# Binding the exposed strands of a cupredoxin-like domain

A lone tyrosine, set among valines and glycines, is the only aromatic residue in this binding site on an EfeO-type cupredoxin-like domain-containing protein from Nitrospiraceae.

Target: MHILRKCLFRRAWALSMGFFLLGGISSPSAQPIQEVIVTIEGYTFQTTQMPLQLDTETIIYITNNDTVRHDFGSDIFLNTLTHVDSNGVITYGKGVEGVLLEPGQEASIRLMLNHSGRFQFQCSIHKEMKGEILLLTVDAV

Starting minibinder, 66 residues: QDSDLERYRVVYKDDGSSVYLDPKGSVLRISPDAELIFEFKSSENKEIEVTDKNGKKRTIEIEKLN

Structure prediction before any mutation:
Amino acid sequence: MHILRKCLFRRAWALSMGFFLLGGISSPSAQPIQEVIVTIEGYTFQTTQMPLQLDTETIIYITNNDTVRHDFGSDIFLNTLTHVDSNGVITYGKGVEGVLLEPGQEASIRLMLNHSGRFQFQCSIHKEMKGEILLLTVDAV
Amino acid sequence: QDSDLERYRVVYKDDGSSVYLDPKGSVLRISPDAELIFEFKSSENKEIEVTDKNGKKRTIEIEKLN
Repeated sequence: MHILRKCLFRRAWALSMGFFLLGGISSPSAQPIQEVIVTIEGYTFQTTQMPLQLDTETIIYITNNDTVRHDFGSDIFLNTLTHVDSNGVITYGKGVEGVLLEPGQEASIRLMLNHSGRFQFQCSIHKEMKGEILLLTVDAV
Repeated sequence: QDSDLERYRVVYKDDGSSVYLDPKGSVLRISPDAELIFEFKSSENKEIEVTDKNGKKRTIEIEKLN
């Protein structure tokens, strides 16, 4: 008797599902928008000390928690297309030096960080208020 | 409908001084070579106030874009 062409229906299983992901040797998670939170309090800028990725779309959220006005500015904004949302007004273009924040005011600044070195920022009203965040190249990855 | 947002253009040129530009209370410090587009909820064409480094106020013309 011959039961040879019996049930060989388990052969469709030889797919180690993990391999379809290899076809998607997709970039190791292209970063969406890099978010930075900057809080002004006690005449200081409080933010993460973690380095930022270069060549990455970045949005900076700024809040003034002091009882006096402050400015948030950087030389990087001057020659970079900069998108500012402040007090319900959207402004974009080149030539922004800084954003003035009254007590309790918030703003967001969106730009592409493509300058090597450091993102340096300061208050133009209180000359001793300075901050910086390192910018890392992603080339080594 | 949200066609109440309008875009305005300003090109600011001055003697190399920075100014404070205050479109509806959103105060920006801008360079003399700034080229900016603003989006407002209001539909009025008008001038925007600027304040120079000496605190002197004046207005500059804006151009509505469509």

All structures and binding outcomes here are computational estimates, and none has been measured. Each variant is made from the best design so far, called the reference, and compared with it. Residues belong to the binder unless labelled as the target's.

## Strand 3 and its surroundings

Arg29 forms salt bridges with target Asp71 and Glu97, while Ile30 grazes target Gly95 and Glu97. Does mutating Arg29 to Asn and Ile30 to Met favour binding or disfavour it?

Result: It strongly disfavours predicted binding. No reliable complex emerges, so contacts cannot show which mutation is responsible.

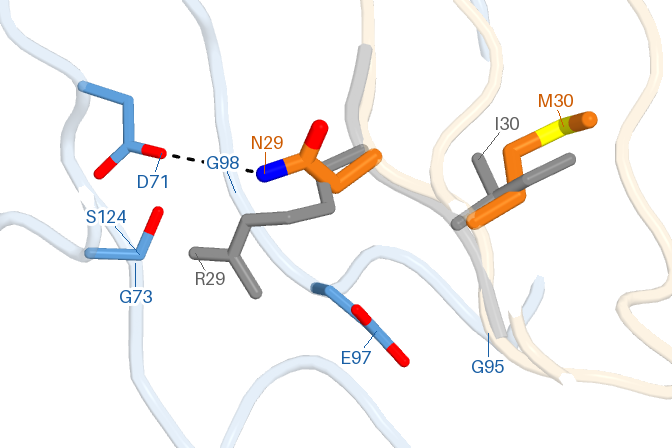
Arg29 to Asn and Ile30 to Met near target Asp71, Gly95 and Glu97, with old side chains gray, new ones orange and target residues blue. Each close-up shows one of several predicted models, with close polar atoms joined by dashes; a bond that most other predictions lack is treated as absent in the text.

Arg7 hydrogen-bonds to target Tyr92, and Tyr20 brushes target Asp71 and Ser124. Does a variant with Arg7 to Lys and Tyr20 to Arg gain or lose affinity?

Result: It loses predicted affinity. Lys7 hardly reaches target Tyr92, perhaps because lysine is shorter, and Arg20 finds no lasting partner.

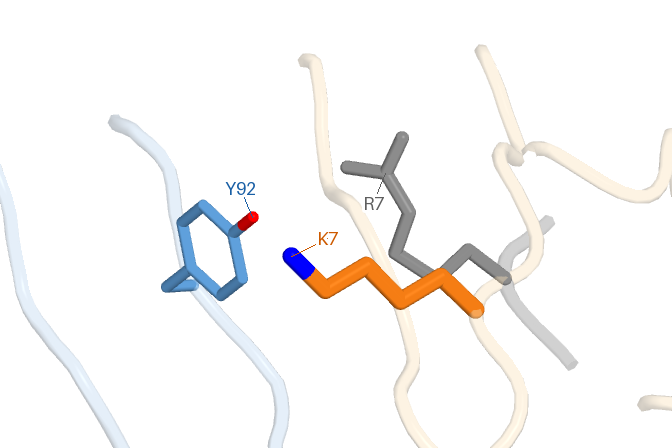
Arg7 to Lys beside target Tyr92.

Lys24 skims target Asn87 and Val89. Besides its salt bridges, Arg29 hydrogen-bonds to target Ser124 and the backbone of target Glu97 and Gly98. Can Lys24 to Arg with Arg29 to Pro be regarded as beneficial?

Result: Yes, it is predicted to be beneficial, and this variant becomes the reference. Pro29 gives up the salt bridges but keeps the backbone bond to target Glu97 and adds packing against target Val99. The Arg24 backbone bonds to target Asn87, and Tyr20 to target Asp71. Proline's compact, rigid ring may suit this spot, though neither mutation is tested alone.

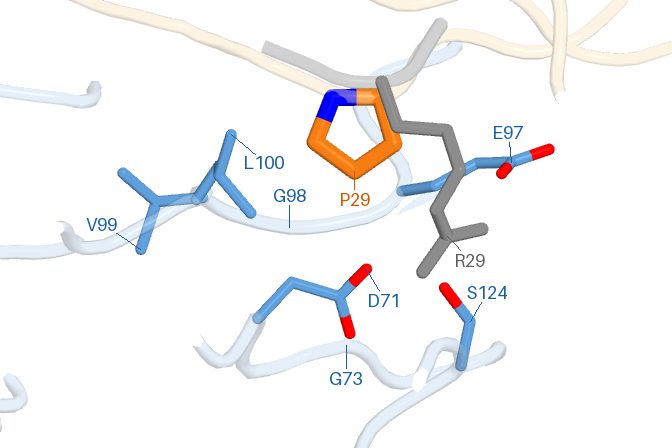
Arg29 to Pro near target Asp71, Glu97, Gly98 and Val99.

## Both sides of the strand pairing

Pro29 rests on target Glu97, Gly98 and Val99, while Ile37 pairs with and packs against target Tyr92. Would Pro29 to Tyr with Ile37 to Ser be expected to raise or lower binding?

Result: Lower it, most likely by a lot. The binder cannot be placed with confidence. Tyrosine may crowd the interface, or serine may offer too little nonpolar surface.

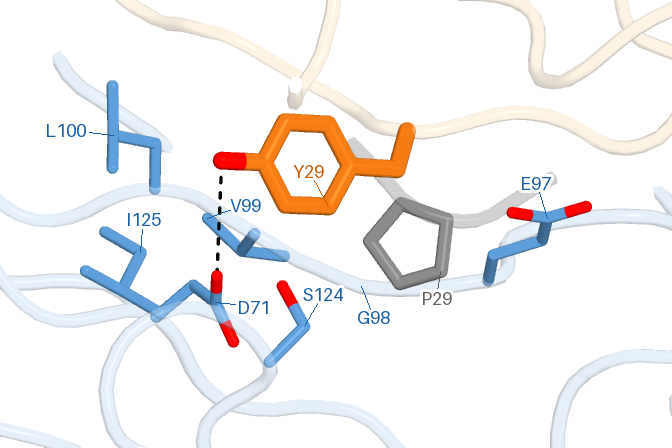
Pro29 to Tyr near target Asp71, Glu97 and Val99.

Phe38 leans on target Thr91, and Pro29 sits against target Glu97 through Val99. Does Pro29 to Arg with Phe38 to Ile make the binder stickier?

Result: No, it is modelled as about equally sticky, and the reference stays. Arg29 regains its salt bridges, but Tyr20 loses its bond to target Asp71 and Ile38 makes only faint contact. Gains and losses may cancel.

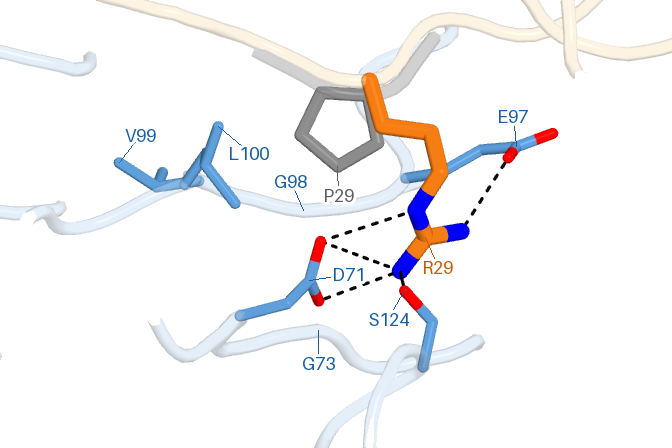
Pro29 to Arg near target Asp71, Glu97 and Ser124.

Tyr20 hydrogen-bonds to target Asp71, and the Glu35 backbone pairs with that of target Lys94. Should Tyr20 to Phe with Glu35 to Pro be avoided?

Result: Yes, predicted binding drops sharply, leaving no convincing bound arrangement. Phenylalanine lacks tyrosine's hydroxyl, and proline lacks the backbone NH often needed for strand pairing. Either could contribute.

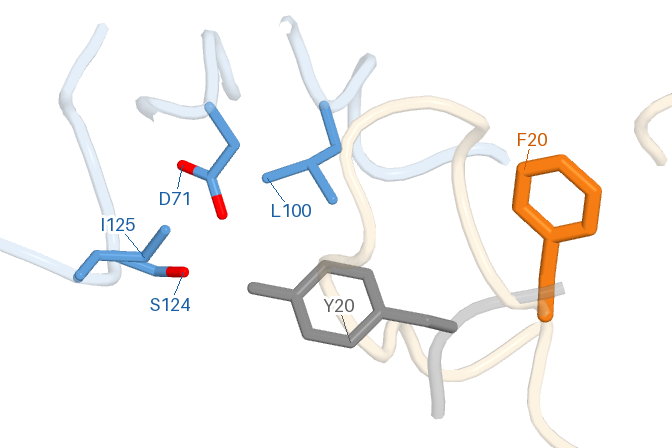
Tyr20 to Phe, overlaid on the reference pose, near target Asp71 and Ser124.

## The nonpolar contacts

Val27 pairs with and packs against target Leu100, while Leu36 lies against target Thr91, Tyr92, Gly93 and Val96. Does a variant with Val27 to Asn and Leu36 to His gain or lose affinity?

Result: It loses a great deal of computed affinity, and its placement becomes uncertain. Both mutations put polar groups where hydrocarbon packs in the reference, which probably makes burial costly.

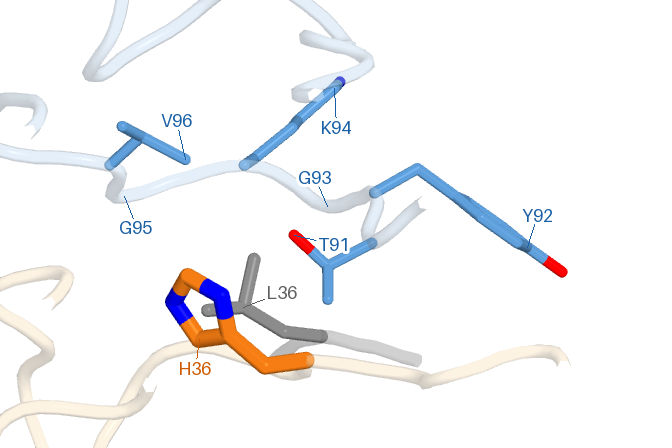
Leu36 to His near target Thr91, Gly93 and Val96.

Leu36 and Phe38 both press against target Thr91. Can Leu36 to Glu with Phe38 to Ile be regarded as beneficial?

Result: No, it is predicted to be highly detrimental, with no dependable complex. Because Ile38 is tolerated in an earlier variant, burying a charge at position 36 is the likelier cause.

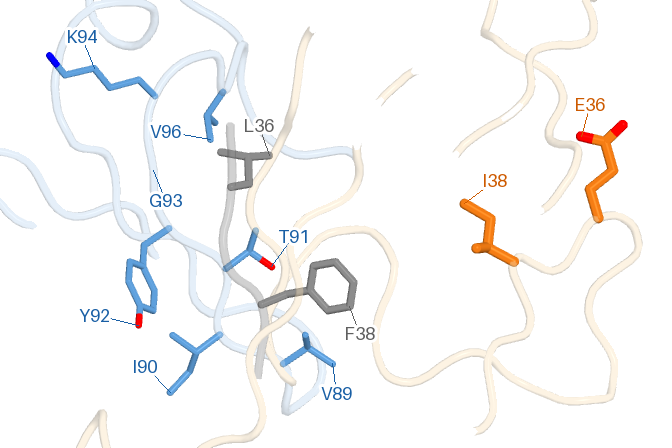
Leu36 to Glu and Phe38 to Ile, overlaid on the reference pose, near target Val89, Thr91 and Val96.

Pro23 touches target Val89, and Phe38 covers target Thr91. Would Pro23 to Leu with Phe38 to Ile be expected to raise or lower binding?

Result: Raise it, most likely, and both mutations join the reference. Leu23 still packs against target Val89, while Ile38 only skirts target Val89 through Thr91. Leucine may fit the nonpolar patch or its own strand better, but the contacts do not clearly explain the gain.

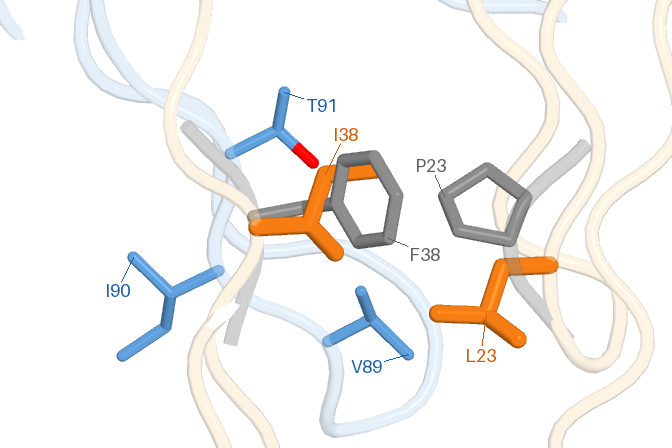
Pro23 to Leu and Phe38 to Ile beside target Val89, Ile90 and Thr91.

Leu28 nestles among target Val84, Thr91 and Val99, and the Glu39 backbone pairs with target Ile90. Does Leu28 to His with Glu39 to Ala make the binder stickier?

Result: No, it is modelled as far less sticky, without a trustworthy binding position. Histidine may be too polar for this patch, and alanine, a weak strand former, may loosen the pairing.

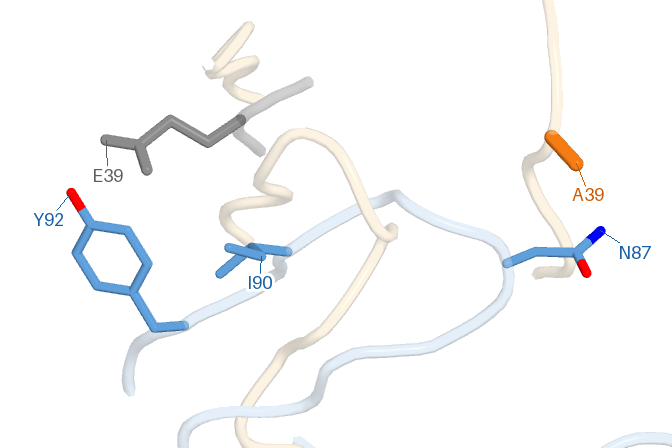
Glu39 to Ala, overlaid on the reference pose, near target Asn87, Ile90 and Tyr92.

## Along the strand edges

Asp22 has no stable contact with the target, whereas Val27 lies along target Leu100. Should Asp22 to Asn with Val27 to Thr be avoided?

Result: No, it boosts predicted binding, and the pair is carried forward. Thr27, branched like valine, preserves the backbone pairing and packing, while Asn22 still lacks a partner. Asp33 gains a salt bridge to target Lys94, and the Ser31 backbone bonds to target Glu97, so the benefit may be indirect.

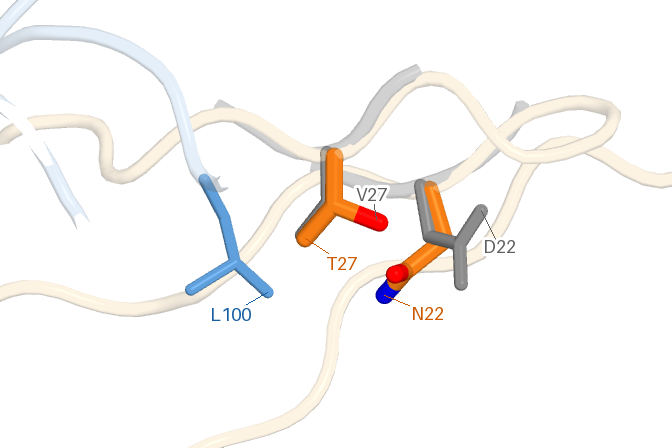
Asp22 to Asn and Val27 to Thr, shown with target Leu100.

Glu6 makes no sustained contact, and Pro29 fits against target Glu97 through Val99. Does Glu6 to His with Pro29 to Arg favour binding or disfavour it?

Result: It disfavours predicted binding. Arg29 again bridges to target Asp71 and Glu97, but packing against target Val99 disappears, as do the Asp33 salt bridge and the Leu23 contact with target Val89. The restored charge pairs apparently fail to offset these losses, although His6 may also play a part.

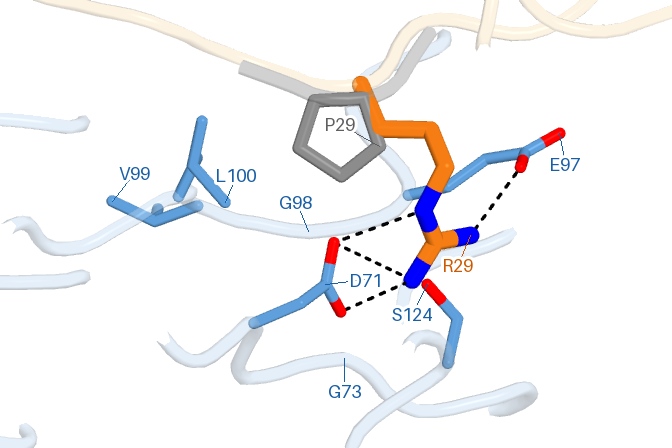
Pro29 to Arg near target Asp71, Glu97 and Val99.

Glu39 pairs with target Ile90 and hydrogen-bonds to target Tyr92, while Phe40 rests on target Val89. Does a variant with Glu39 to Ala and Phe40 to Leu gain or lose affinity?

Result: It loses much of its predicted affinity, and no well-defined complex remains. Both Ala39 variants fare badly, suggesting that Glu39 matters, but each carries another mutation.

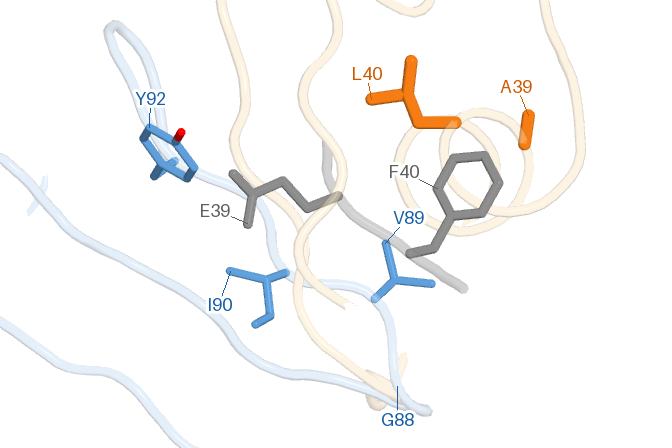
Glu39 to Ala and Phe40 to Leu, overlaid on the reference pose, near target Val89, Ile90 and Tyr92.

## Around target Thr91

Leu23 meets target Val89, and Leu28 contacts target Val84, Thr91 and Val99. Can Leu23 to Gln with Leu28 to Met be regarded as beneficial?

Result: No, it is computed to be detrimental. Gln23 adds a hydrogen bond to target Thr91 and Met28 also reaches target Val96, but the Asp33 salt bridge is lost. Burying an amide and ordering flexible side chains may cost more than the new contacts return.

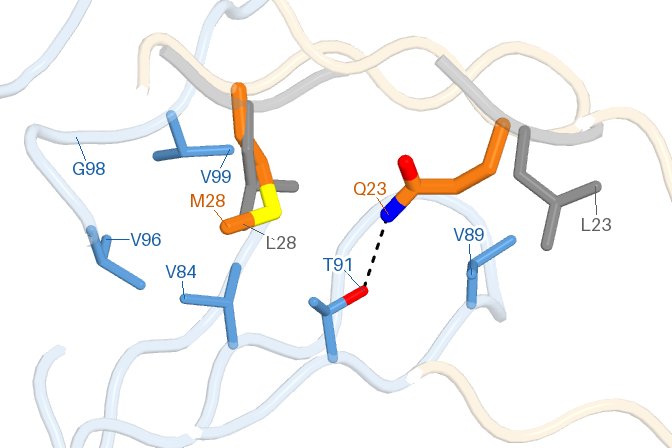
Leu23 to Gln and Leu28 to Met, with the reference overlaid on the variant's pose, near target Val84, Val89, Thr91 and Val99.

Ser31 hydrogen-bonds through its backbone to target Gly95 and Glu97, and Leu36 abuts target Thr91 and Gly93. Would Ser31 to Asp with Leu36 to Phe be expected to raise or lower binding?

Result: Lower it, most likely. Asp31 brings a negative charge close to target Glu97. Phe36 adds contact with target Val96, but Leu28 loses its packing against target Val84 and Thr91. Repulsion and crowding are both plausible causes.

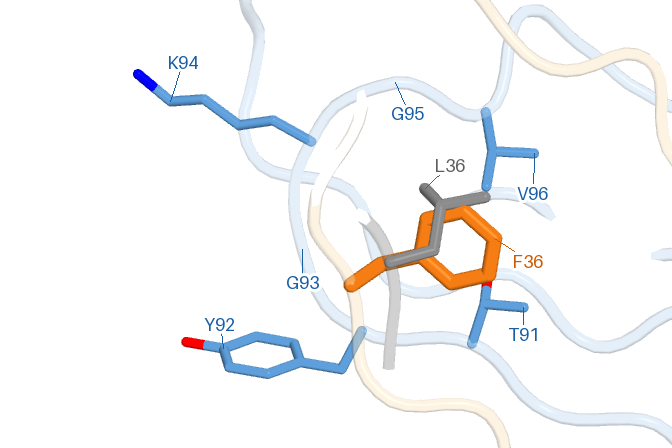
Leu36 to Phe near target Thr91, Gly93 and Val96.

Leu28 spans target Val84, Thr91 and Val99, and Pro29 adjoins target Glu97 through Val99. Does Leu28 to Trp with Pro29 to Ala make the binder stickier?

Result: No, it is predicted to be much less sticky. The binder shifts, with Trp28 touching target Val89 instead of target Val99. Ala29 makes backbone bonds without proline's packing, and the Asp33 salt bridge breaks. Tryptophan is probably too bulky for the original fit.

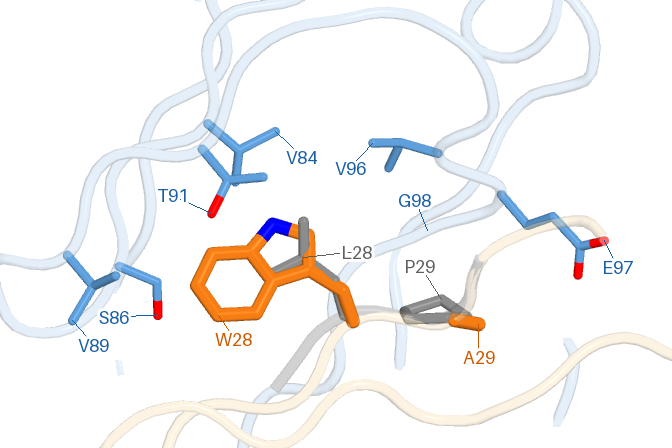
Leu28 to Trp and Pro29 to Ala, with the reference overlaid on the variant's pose, near target Val84, Val89, Thr91 and Glu97.

## The whole interface

The best design combines Asp22 to Asn, Pro23 to Leu, Lys24 to Arg, Val27 to Thr, Arg29 to Pro and Phe38 to Ile. It is predicted to bind far better than the starting design, through a confidently modelled interface.

Final binder: QDSDLERYRVVYKDDGSSVYLNLRGSTLPISPDAELIIEFKSSENKEIEVTDKNGKKRTIEIEKLN

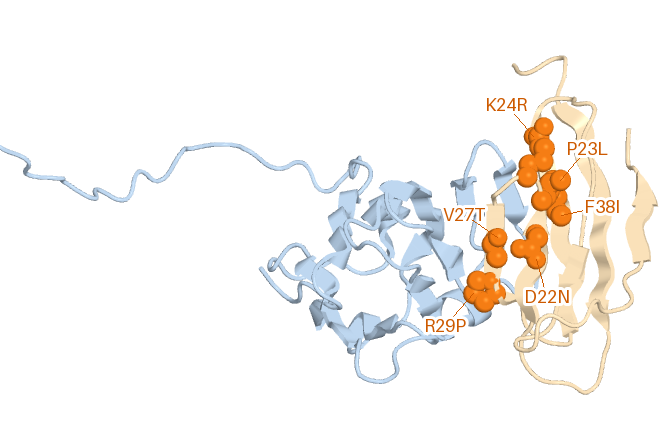
The final complex, with the target pale blue, the binder pale orange and side chains that differ from the start as orange spheres.

The predictions favour backbone pairing on both sides of the site: binder positions 27, 29 and 31 with target Leu100, Glu97 and Gly95, and binder positions 35, 37 and 39 with target Lys94, Tyr92 and Ile90. Between these edges, they favour medium-sized nonpolar side chains, with leucines at 23, 28 and 36 covering the target's valines and target Thr91. The best design also has branched threonine at 27, compact proline at 29, Ile37 and Glu39 against target Tyr92, Phe40 on target Val89, and Asp33 facing target Lys94.

Because the mutations come in pairs, rules for single positions remain inferences. The predictions argue against polar or charged replacements for those leucines, large rings at 28, 29 or 36, an acid at 31, proline at 35, and trimming 37 or 39 to small side chains. Overall, they favour well-fitted packing and intact strand pairing over simply adding salt bridges or hydrogen bonds.